# Recognition of a gammaproteobacterial low-complexity protein by an antibody Fv

The target is a low-complexity protein from Gammaproteobacteria, or possibly one domain of it.

Target sequence: MTKPILHQNPLYQLLKAERVAEFNQRKARGEVKEGMLRGGDFRGLDLRELDADGLDLRDAYFRGADLRGVDFRNTQLEGASFCQAHFSGAFFPREISAEELRLSYDIGIRVRYNTR

Starting antibody Fv: VH: QVQLVESGGGVVRPGRSLRLSCAASGFTLSKYRMNWVRQAPGKGLEWVAYISYSGGSQHYRDSVKGRFTISRDDSKNTLYLQMNSLRTEDTAVYYCARKLFIRWDDDSVGFALDVWGLGTTVTVSS VL: DIVMTQSPLSLSVTPGEPASISCRSSQSLLNGDGDNALDWYLQKPGHSPQLLIYLASNRFSGVPDRFSGSGSGTEYTLKISRVEAEDVGVYYCMQNVGVKLTFGQGTKLEIK

A model of the two together, with the target as the first chain:
């Protein structure tokens, strides 16, 4: 039984405060490191316009989050959960099947990668 | 003051259609996920349908799937339930309910139905 | 579907005395976030339901502290430490694990 992580680093705290544009600017300057967001609590946040390219969001929690239009194709998302999240127009890594994502939305499973 | 008011109920014969409305006031409907819940006379609560706050995802109880359609018009701040091919077992008071994302503290967050409408009565009888 | 079973279905209580209502689920209500996704609602006579408890044990805003919830997995309890006349109505547990919701049958609380 794993609980969402409330990271103390300033990059996570920007997202927790829904200051997405500021996060994106600092990410563009190379300030986001692997592990800073992993397993993090993003539940209920408005994360539209997040630059997710290259982020490590494995095991992260997105219950109720607004993720519309976010491009996750190059994002590490294995083990993340998306129960009742809004992700119309979002793109997901090819390792996550549509069925896996639907199960995560409907019943809150952690998405598994299809590595074949 | 936050309020939900349903309308559009009535008495109809089996096989007919009705459209329920749920008018929201005191808050912006487009910011919330919404549900319909019904209660047959003298019976308990029964979930009917869910809609995401954008309207892109809808879910239904099995017994109404294919007959009922939940929708929203955020410009009118109104939720709808289109009920086709009505059956006698659809007889109930219908409530709309707002799904709120509640944060107890940084460790405990979740959804609950925090605001319920007044209800509108649908009677399906021959 | 997750089946929710309440007991008792009817309860008659002397004012000032405690009351306890049980709710069992056909499968664990532990959600993917590690929380027990069980809510309690009260429907007073002639009124719409109102939220009392969410995530098994958290009192909703404005709910008196005489109401408490506990439990995990498949077994949950709502307790009222001292029943008052205003507590009359039907109590429902509801699982909230995913998008599809299911309610218990309801427990009618009356004053002796």
């Amino acid at each position: 039984m794993t609980k969402p992580i409330l990271h103390q680093n300033p990059l996570y705290q920007l997202l927790k405060a829904e200051r997405v544009a500021e996060f994106n600017q600092r990410k563009a300057r190379g300030e986001v490191k692997e592990g800073m967001l992993r397993g993090g609590d993003f539940r209920g946040l408005d994360l539209r316009e997040l630059d997710a390219d290259g982020l490590d969001l494995r095991d992260a929690y997105f219950r109720g989050a607004d993720l519309r239009g976010v491009d996750f194709r190059n994002t590490q998302l294995e083990g993340a959960s998306f129960c009742q999240a809004h992700f119309s127009g979002a793109f997901f890594p090819r390792e996550i099947s549509a069925e896996e994502l639907r199960l995560s939305y409907d019943i809150g499973i952690r998405v598994r990668y299809n590595t074949r | 003051q936050v309020q939900l008011v349903e309308s559009g109920g009535g008495v109809v014969r089996p096989g007919r259609s009705l459209r329920l409305s749920c008018a929201a006031s005191g808050f912006t409907l487009s910011k919330y996920r919404m549900n319909w819940v019904r209660q047959a006379p003298g019976k308990g609560l029964e979930w009917v349908a869910y809609i995401s706050y954008s309207g892109g995802s809808q879910h239904y109880r099995d017994s109404v799937k294919g007959r009922f359609t939940i929708s929203r018009d955020d410009s009118k701040n109104t939720l709808y339930l289109q009920m086709n091919s009505l059956r006698t077992e659809d007889t109930a008071v219908y409530y709309c309910a707002r799904k709120l994302f509640i944060r107890w503290d940084d460790d405990s967050v979740g959804f609950a139905l925090d605001v319920w409408g007044l209800g509108t009565t649908v009677t399906v009888s021959s | 579907d997750i089946v929710m079973t309440q007991s008792p279905l009817s309860l008659s209580v002397t004012p000032g005395e405690p009351a306890s209502i049980s709710c069992r689920s056909s499968q664990s209500l532990l959600n993917g976030d590690g929380d027990n996704a069980l809510d309690w609602y009260l429907q007073k006579p002639g009124h719409s339901p109102q939220l009392l408890i969410y995530l098994a044990s958290n009192r909703f805003s404005g709910v008196p502290d005489r109401f408490s919830g506990s439990g995990s997995g498949t077994e949950y309890t709502l307790k009222i430490s001292r029943v008052e006349a205003e507590d009359v109505g039907v109590y429902y547990c509801m699982q909230n694990v995913g998008v599809k919701l299911t309610f218990g049958q309801g427990t009618k609380l009356e004053i002796k």

The site consists mostly of loops. It offers a basic patch at Arg43 and Arg63, each followed by a glycine, and a polar stretch containing Gln84, His86 and Ser88. A helix contributes Tyr105 and Asp106, and the amino terminus lies within reach. Binder residues carry H: or L: for the heavy or light chain, while target residues have no prefix. Numbering is sequential along each chain and follows no antibody scheme.

In the starting design, L:Asp33 and L:Asp35 face the basic patch, and H:Phe101 and H:Phe111 lie against its arginines and glycines. H:Arg33 and H:Lys99 meet Gln84, while H:Tyr50, H:His59 and L:Val99 engage the helix. Every structure and every effect on binding described here comes from computation, with no experiment behind it.

## H:V109P

The H:V109P candidate is predicted to bind the target worse and is dropped. H:Val109, in CDR-H3, rests against Arg43. With proline there, the binder cannot be placed reliably, so its new contacts are unknown. Proline restricts the backbone and removes an amide hydrogen, which may not suit the loop in this sequence context.

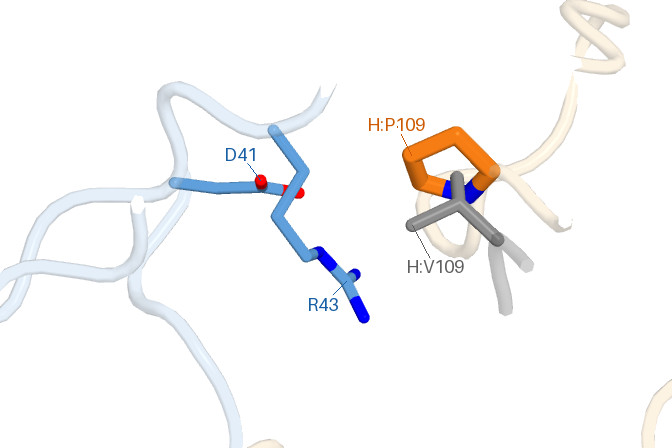
H:V109P near Asp41 and Arg43, with the old side chain in gray, the new one in orange and target residues in blue. The close-ups each come from a single predicted structure, whose polar contacts are dashed; the description keeps to bonds found in a majority of the models.

## H:S54D

Judged against the starting design, H:S54D has a firmer predicted hold on the target. The CDR-H2 serine only grazes His86 and Ser88, whereas aspartate forms a hydrogen bond with Ser88. A carboxylate reaches farther than a serine hydroxyl and is a strong acceptor, which plausibly explains the gain. The replacement is carried forward.

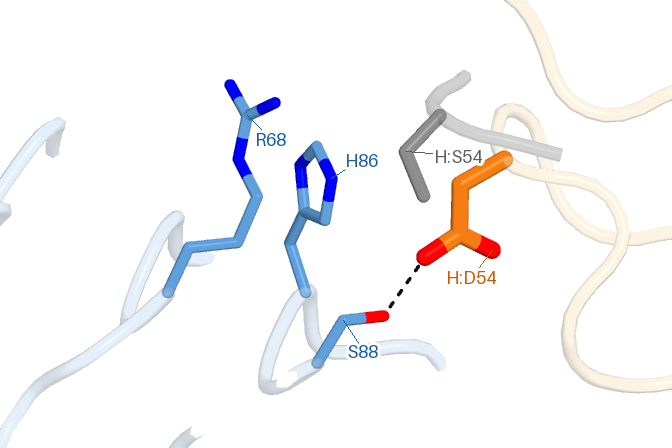
H:S54D beside target residues Arg68, His86 and Ser88.

## H:R33V + L:V99H

When H:R33V + L:V99H enters the binder, predicted affinity falls. H:Arg33, in CDR-H1, lies along Gln84 and hydrogen-bonds to its backbone, but the short valine scarcely reaches that residue. L:Val99, in CDR-L3, nestles against Gln84, Tyr105 and Asp106 and shares a main-chain hydrogen bond with Asp106. Histidine hydrogen-bonds to Asp106 but gives up the other neighbors, and the bond from H:Tyr53 to His86 also disappears.

Thinner packing around Gln84 is a likely cost, though neither replacement can be blamed alone. Both are discarded.

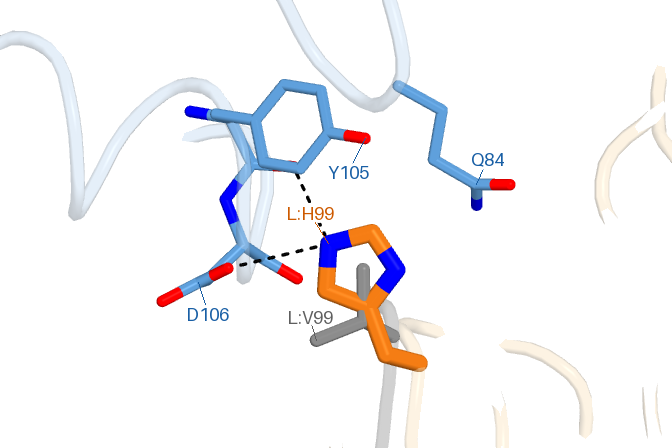
L:V99H beside target residues Gln84, Tyr105 and Asp106.

## L:D33N

The modelled grip of the L:D33N candidate loosens sharply. L:Asp33, in CDR-L1, sits against Tyr61 and forms salt bridges with Arg43 and Arg63. The asparagine version yields no dependable model of the complex. Because asparagine has nearly the same size and shape, the result points to negative charge as the property needed between these arginines. Aspartate stays.

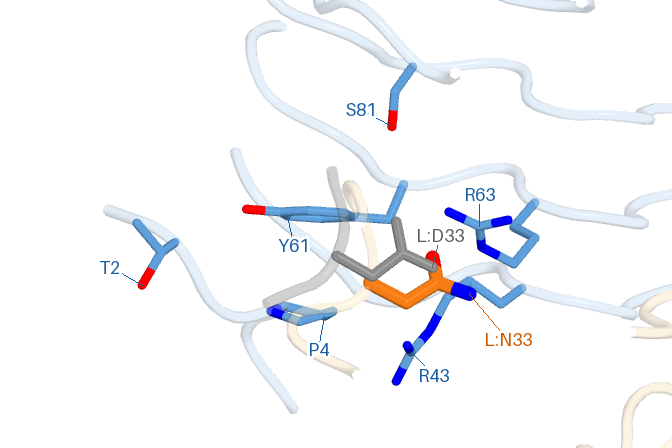
L:D33N laid onto the earlier design's pose, near target residues including Arg43, Tyr61 and Arg63.

## H:W104N

The H:W104N candidate looks like an improvement in predicted binding. Neither tryptophan nor asparagine makes lasting contact with the target from this CDR-H3 position, but the surrounding contacts change. H:Asp107 takes over from H:Asp106 against Leu6 and gains a backbone hydrogen bond to Arg43, while H:Phe111 leaves Gly64.

Removing a bulky ring may let the loop settle differently, although no direct contact explains the gain. H:Asn104 joins H:Asp54 in the best design so far.

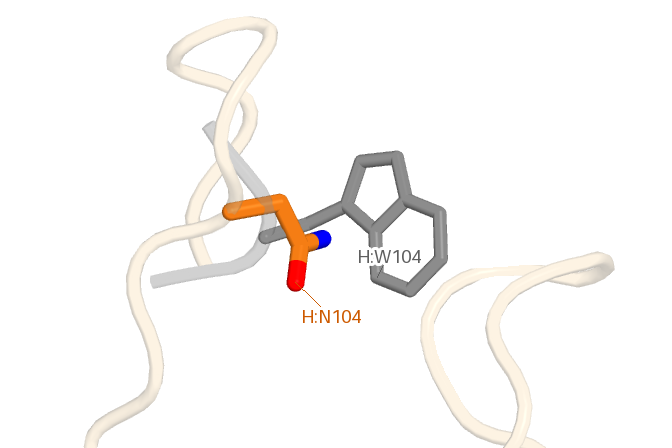
H:W104N, with no target residue near enough to be drawn.

## L:D33F + L:D35L

The L:D33F + L:D35L candidate is expected to bind far worse and is set aside. In the parent, both CDR-L1 aspartates pair with Arg43, and L:Asp33 also pairs with Arg63. No trustworthy bound arrangement emerges once they are replaced. Hydrophobic side chains would presumably leave the arginines without countercharges, but the separate cost of losing L:Asp35 cannot be read from this pair.

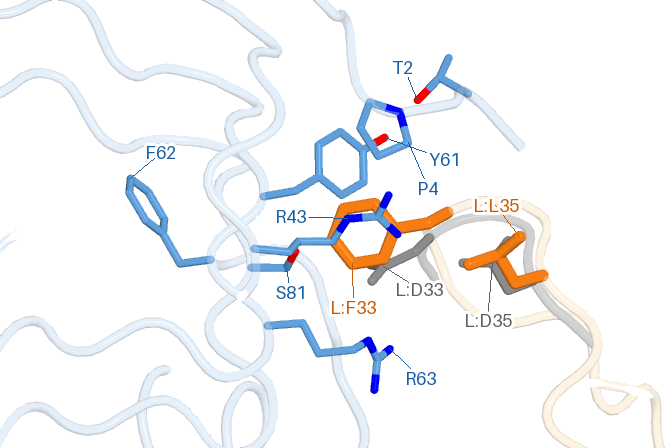
L:D33F + L:D35L laid onto the earlier design's pose, near target residues including Arg43, Tyr61 and Arg63.

## H:D107N

Compared with the best design so far, H:D107N has a predicted hold that is neither firmer nor looser. Asparagine preserves this CDR-H3 position's contact with Leu6 and its backbone hydrogen bond to Arg43, and adds a hydrogen bond to Asp41. A new polar contact need not bring a net gain, perhaps because its partners give up bonds to water in forming it. The replacement is not retained.

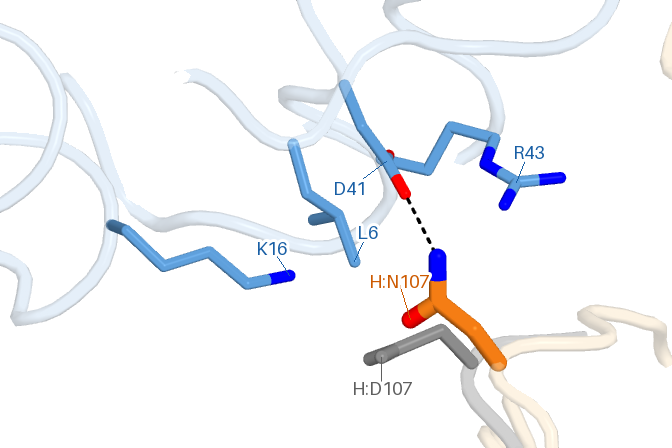
H:D107N among target residues Leu6, Lys16, Asp41 and Arg43.

## L:L30W

With L:L30W in the binder, computed affinity holds about steady. The CDR-L1 leucine merely brushes Met1, and the larger tryptophan makes fuller contact. Chain ends are often mobile, so covering more of this one may be worth little. Leucine is kept.

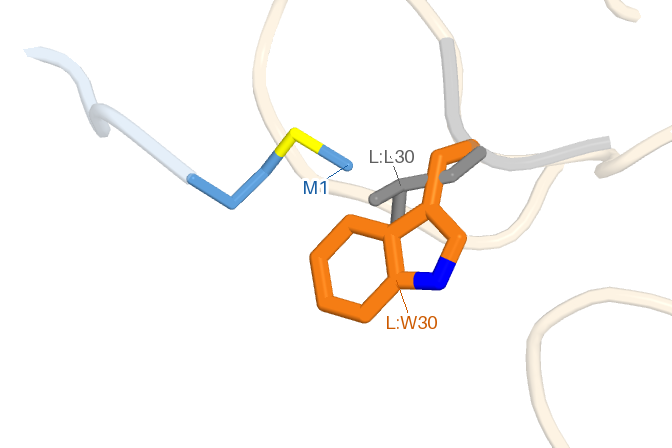
L:L30W beside the target's Met1.

## H:S57D + L:V99L

The predicted grip of the H:S57D + L:V99L candidate loosens. In CDR-H2, aspartate keeps the serine's contact with Tyr105 and adds a hydrogen bond to it. In CDR-L3, leucine still touches Gln84 and Tyr105 but loses valine's packing and main-chain bond with Asp106. Hydrogen bonds also vanish from H:Tyr50 to Tyr105, H:Asp54 to Ser88 and H:His59 to Asp106.

A local gain seems to be outweighed by disturbance of the wider network, and either replacement could be responsible. Neither is carried forward.

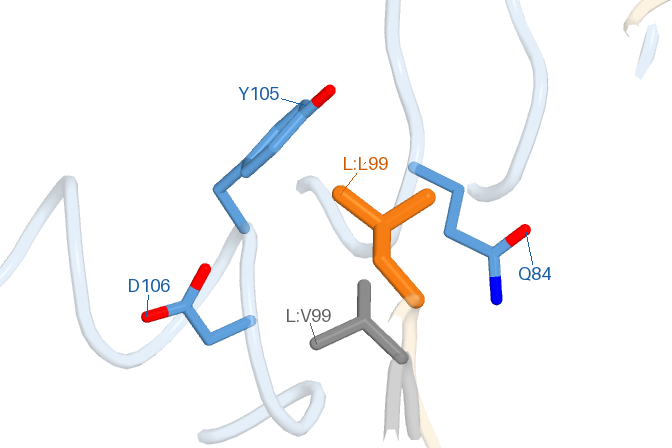
L:V99L beside target residues Gln84, Tyr105 and Asp106.

## H:R33H + L:D33W

The H:R33H + L:D33W candidate looks like a large step backward in predicted binding. Histidine fails to maintain the arginine's contact with Gln84. Tryptophan lies against Arg63, Cys83 and Gly108 and makes a backbone hydrogen bond to Arg43, but cannot supply the aspartate's salt bridges. The binder shifts on the target, H:Tyr50 loses its bond to Tyr105, and H:Arg103 loses its links to Asp41 and the Arg43 backbone.

The effects are not separable, although L:D33N suggests that losing the charge is costly enough by itself. The pair is rejected.

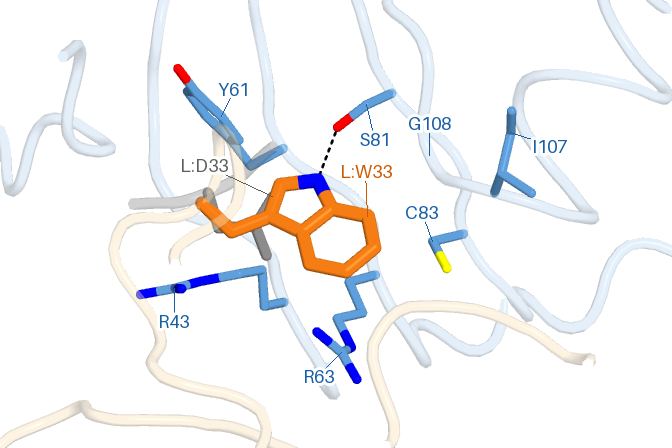
L:D33W among target residues including Arg43, Arg63, Cys83 and Gly108.

## L:D33Q

The L:D33Q candidate is predicted to bind much more weakly and is dropped. The parent's salt bridges to Arg43 and Arg63 are unavailable to a neutral amide, and the modelled complex is too uncertain to show what takes their place. Glutamine has more reach than asparagine, yet both fare badly, which strengthens the inference that hydrogen-bonding capacity cannot substitute for charge here.

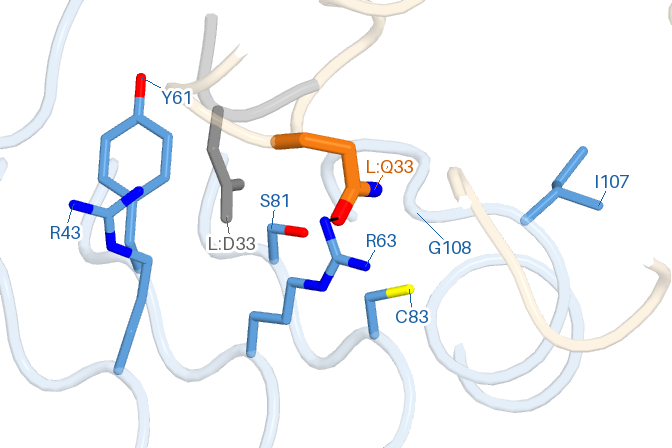
L:D33Q near target residues including Arg43, Tyr61 and Arg63.

## L:V99K

Against the best design so far, the computed hold of L:V99K is far looser. Valine fits against Gln84, Tyr105 and Asp106, whereas the lysine candidate has no well-defined position on the target. A positive charge might seem suited to Asp106, but a long, flexible side chain probably reproduces valine's compact fit poorly. Valine remains.

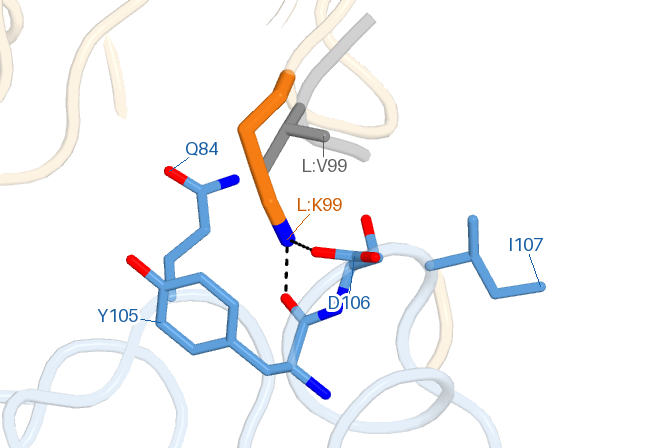
L:V99K near target residues Gln84, Tyr105, Asp106 and Ile107.

## H:R33L

When H:R33L is introduced, predicted affinity rises greatly. Leucine gives up the arginine's hydrogen bond to the Gln84 backbone but stays in contact with that residue. H:Tyr53 now bonds to that backbone, H:Tyr50 closes against Gln84, and H:Phe101 gains contact with Arg63.

A medium-sized aliphatic side chain appears to preserve packing while making room for the tyrosines. Valine and histidine did not maintain that packing, although each came with a second replacement. H:Leu33 is carried forward with H:Asp54 and H:Asn104.

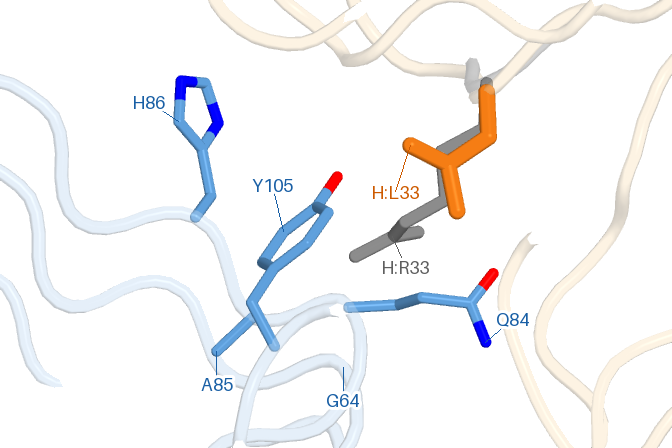
H:R33L among target residues Gly64, Gln84, Ala85, His86 and Tyr105.

## L:V99K again

In the background containing H:Leu33, the modelled grip of L:V99K again loosens sharply. This time the contacts can be read: lysine forms a salt bridge with Asp106, but valine's main-chain bond and its contacts with Gln84 and Tyr105 are gone. H:Tyr50 also withdraws from Gln84, H:Ser57 leaves Tyr105, and H:His59 loses its bond to Asp106. The charge pair apparently cannot repay the lost fit, and valine is kept.

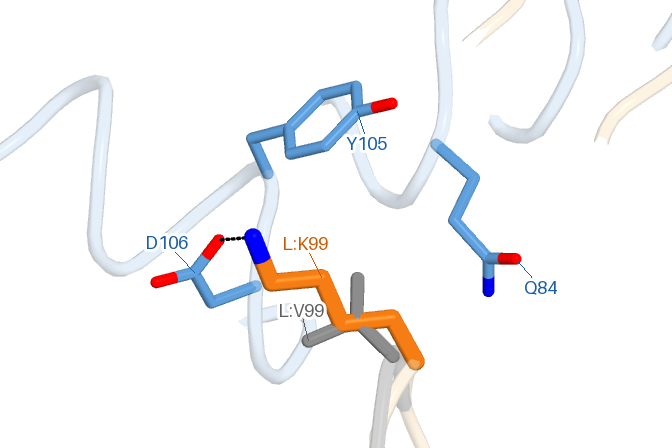
L:V99K beside target residues Gln84, Tyr105 and Asp106.

## H:V109P + L:G32Y

The H:V109P + L:G32Y candidate looks like an improvement in predicted affinity. Proline rests against Arg43, as valine did. In CDR-L1, glycine only skims Tyr61, Arg63 and Gly108, whereas tyrosine lies against Met1, Gly108 and Ile109. H:Arg103 trades its salt bridge with Asp41 for one with Glu18, bonds to the Gly44 backbone and escapes the like charge of Lys16. H:Ser57 loses contact with Tyr105.

The added aromatic surface and the better electrostatic setting of H:Arg103 may both contribute. Proline alone was unfavorable, but in an earlier background, and tyrosine is never tested alone, so the credit belongs to the pair. Both are retained.

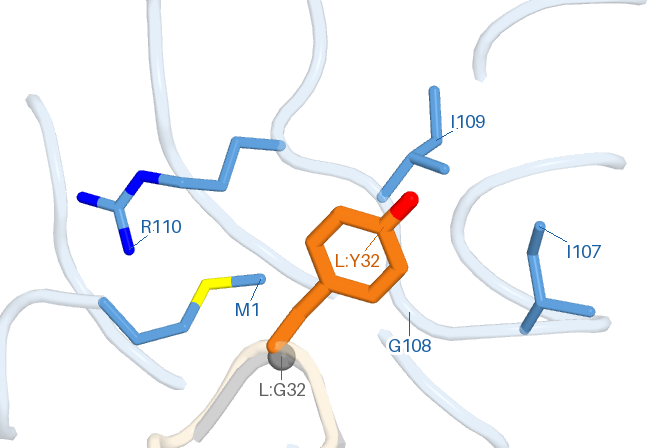
L:G32Y among target residues including Met1, Gly108 and Ile109.

## The resulting design

The best design overall carries H:R33L + H:S54D + H:W104N + H:V109P + L:G32Y. It is predicted to bind far better than the start, and its interface is modelled with confidence.

Final sequence: VH: QVQLVESGGGVVRPGRSLRLSCAASGFTLSKYLMNWVRQAPGKGLEWVAYISYDGGSQHYRDSVKGRFTISRDDSKNTLYLQMNSLRTEDTAVYYCARKLFIRNDDDSPGFALDVWGLGTTVTVSS VL: DIVMTQSPLSLSVTPGEPASISCRSSQSLLNYDGDNALDWYLQKPGHSPQLLIYLASNRFSGVPDRFSGSGSGTEYTLKISRVEAEDVGVYYCMQNVGVKLTFGQGTKLEIK

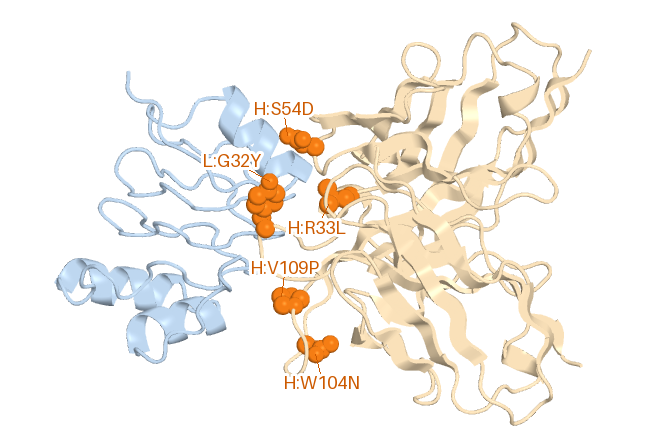
The whole final complex, with the target in pale blue, the binder in pale orange and the side chains that differ from the start as orange spheres.

## What the target wants from a binder

At the basic patch, the predictions favor negative charge flanked by aromatic rings. L:Asp33 pairs with Arg43 and Arg63, L:Asp35 pairs with Lys3 and Arg43, and H:Phe101 and H:Phe111 cover the arginine-glycine segments. The evidence is strongest for L:Asp33; the case for the others rests mainly on their modelled contacts.

Around Gln84 and the helix, they favor aliphatic side chains of suitable size, H:Leu33 and L:Val99, within a hydrogen-bond network supplied by H:Tyr50, H:Tyr53, H:His59 and H:Lys99. Elsewhere they favor an acceptor for Ser88 at H:Asp54, the smaller, polar H:Asn104 over tryptophan, and L:Tyr32 together with H:Pro109.

They argue against neutralizing L:Asp33, even with a similar amide, and against replacing L:Val99 with lysine. Histidine and leucine there are also doubtful, though seen only in pairs. Extra contact with Met1 or Asp41 alone offers little, and a new hydrogen bond or salt bridge is not expected to help if it comes at the expense of the surrounding packing and bonds.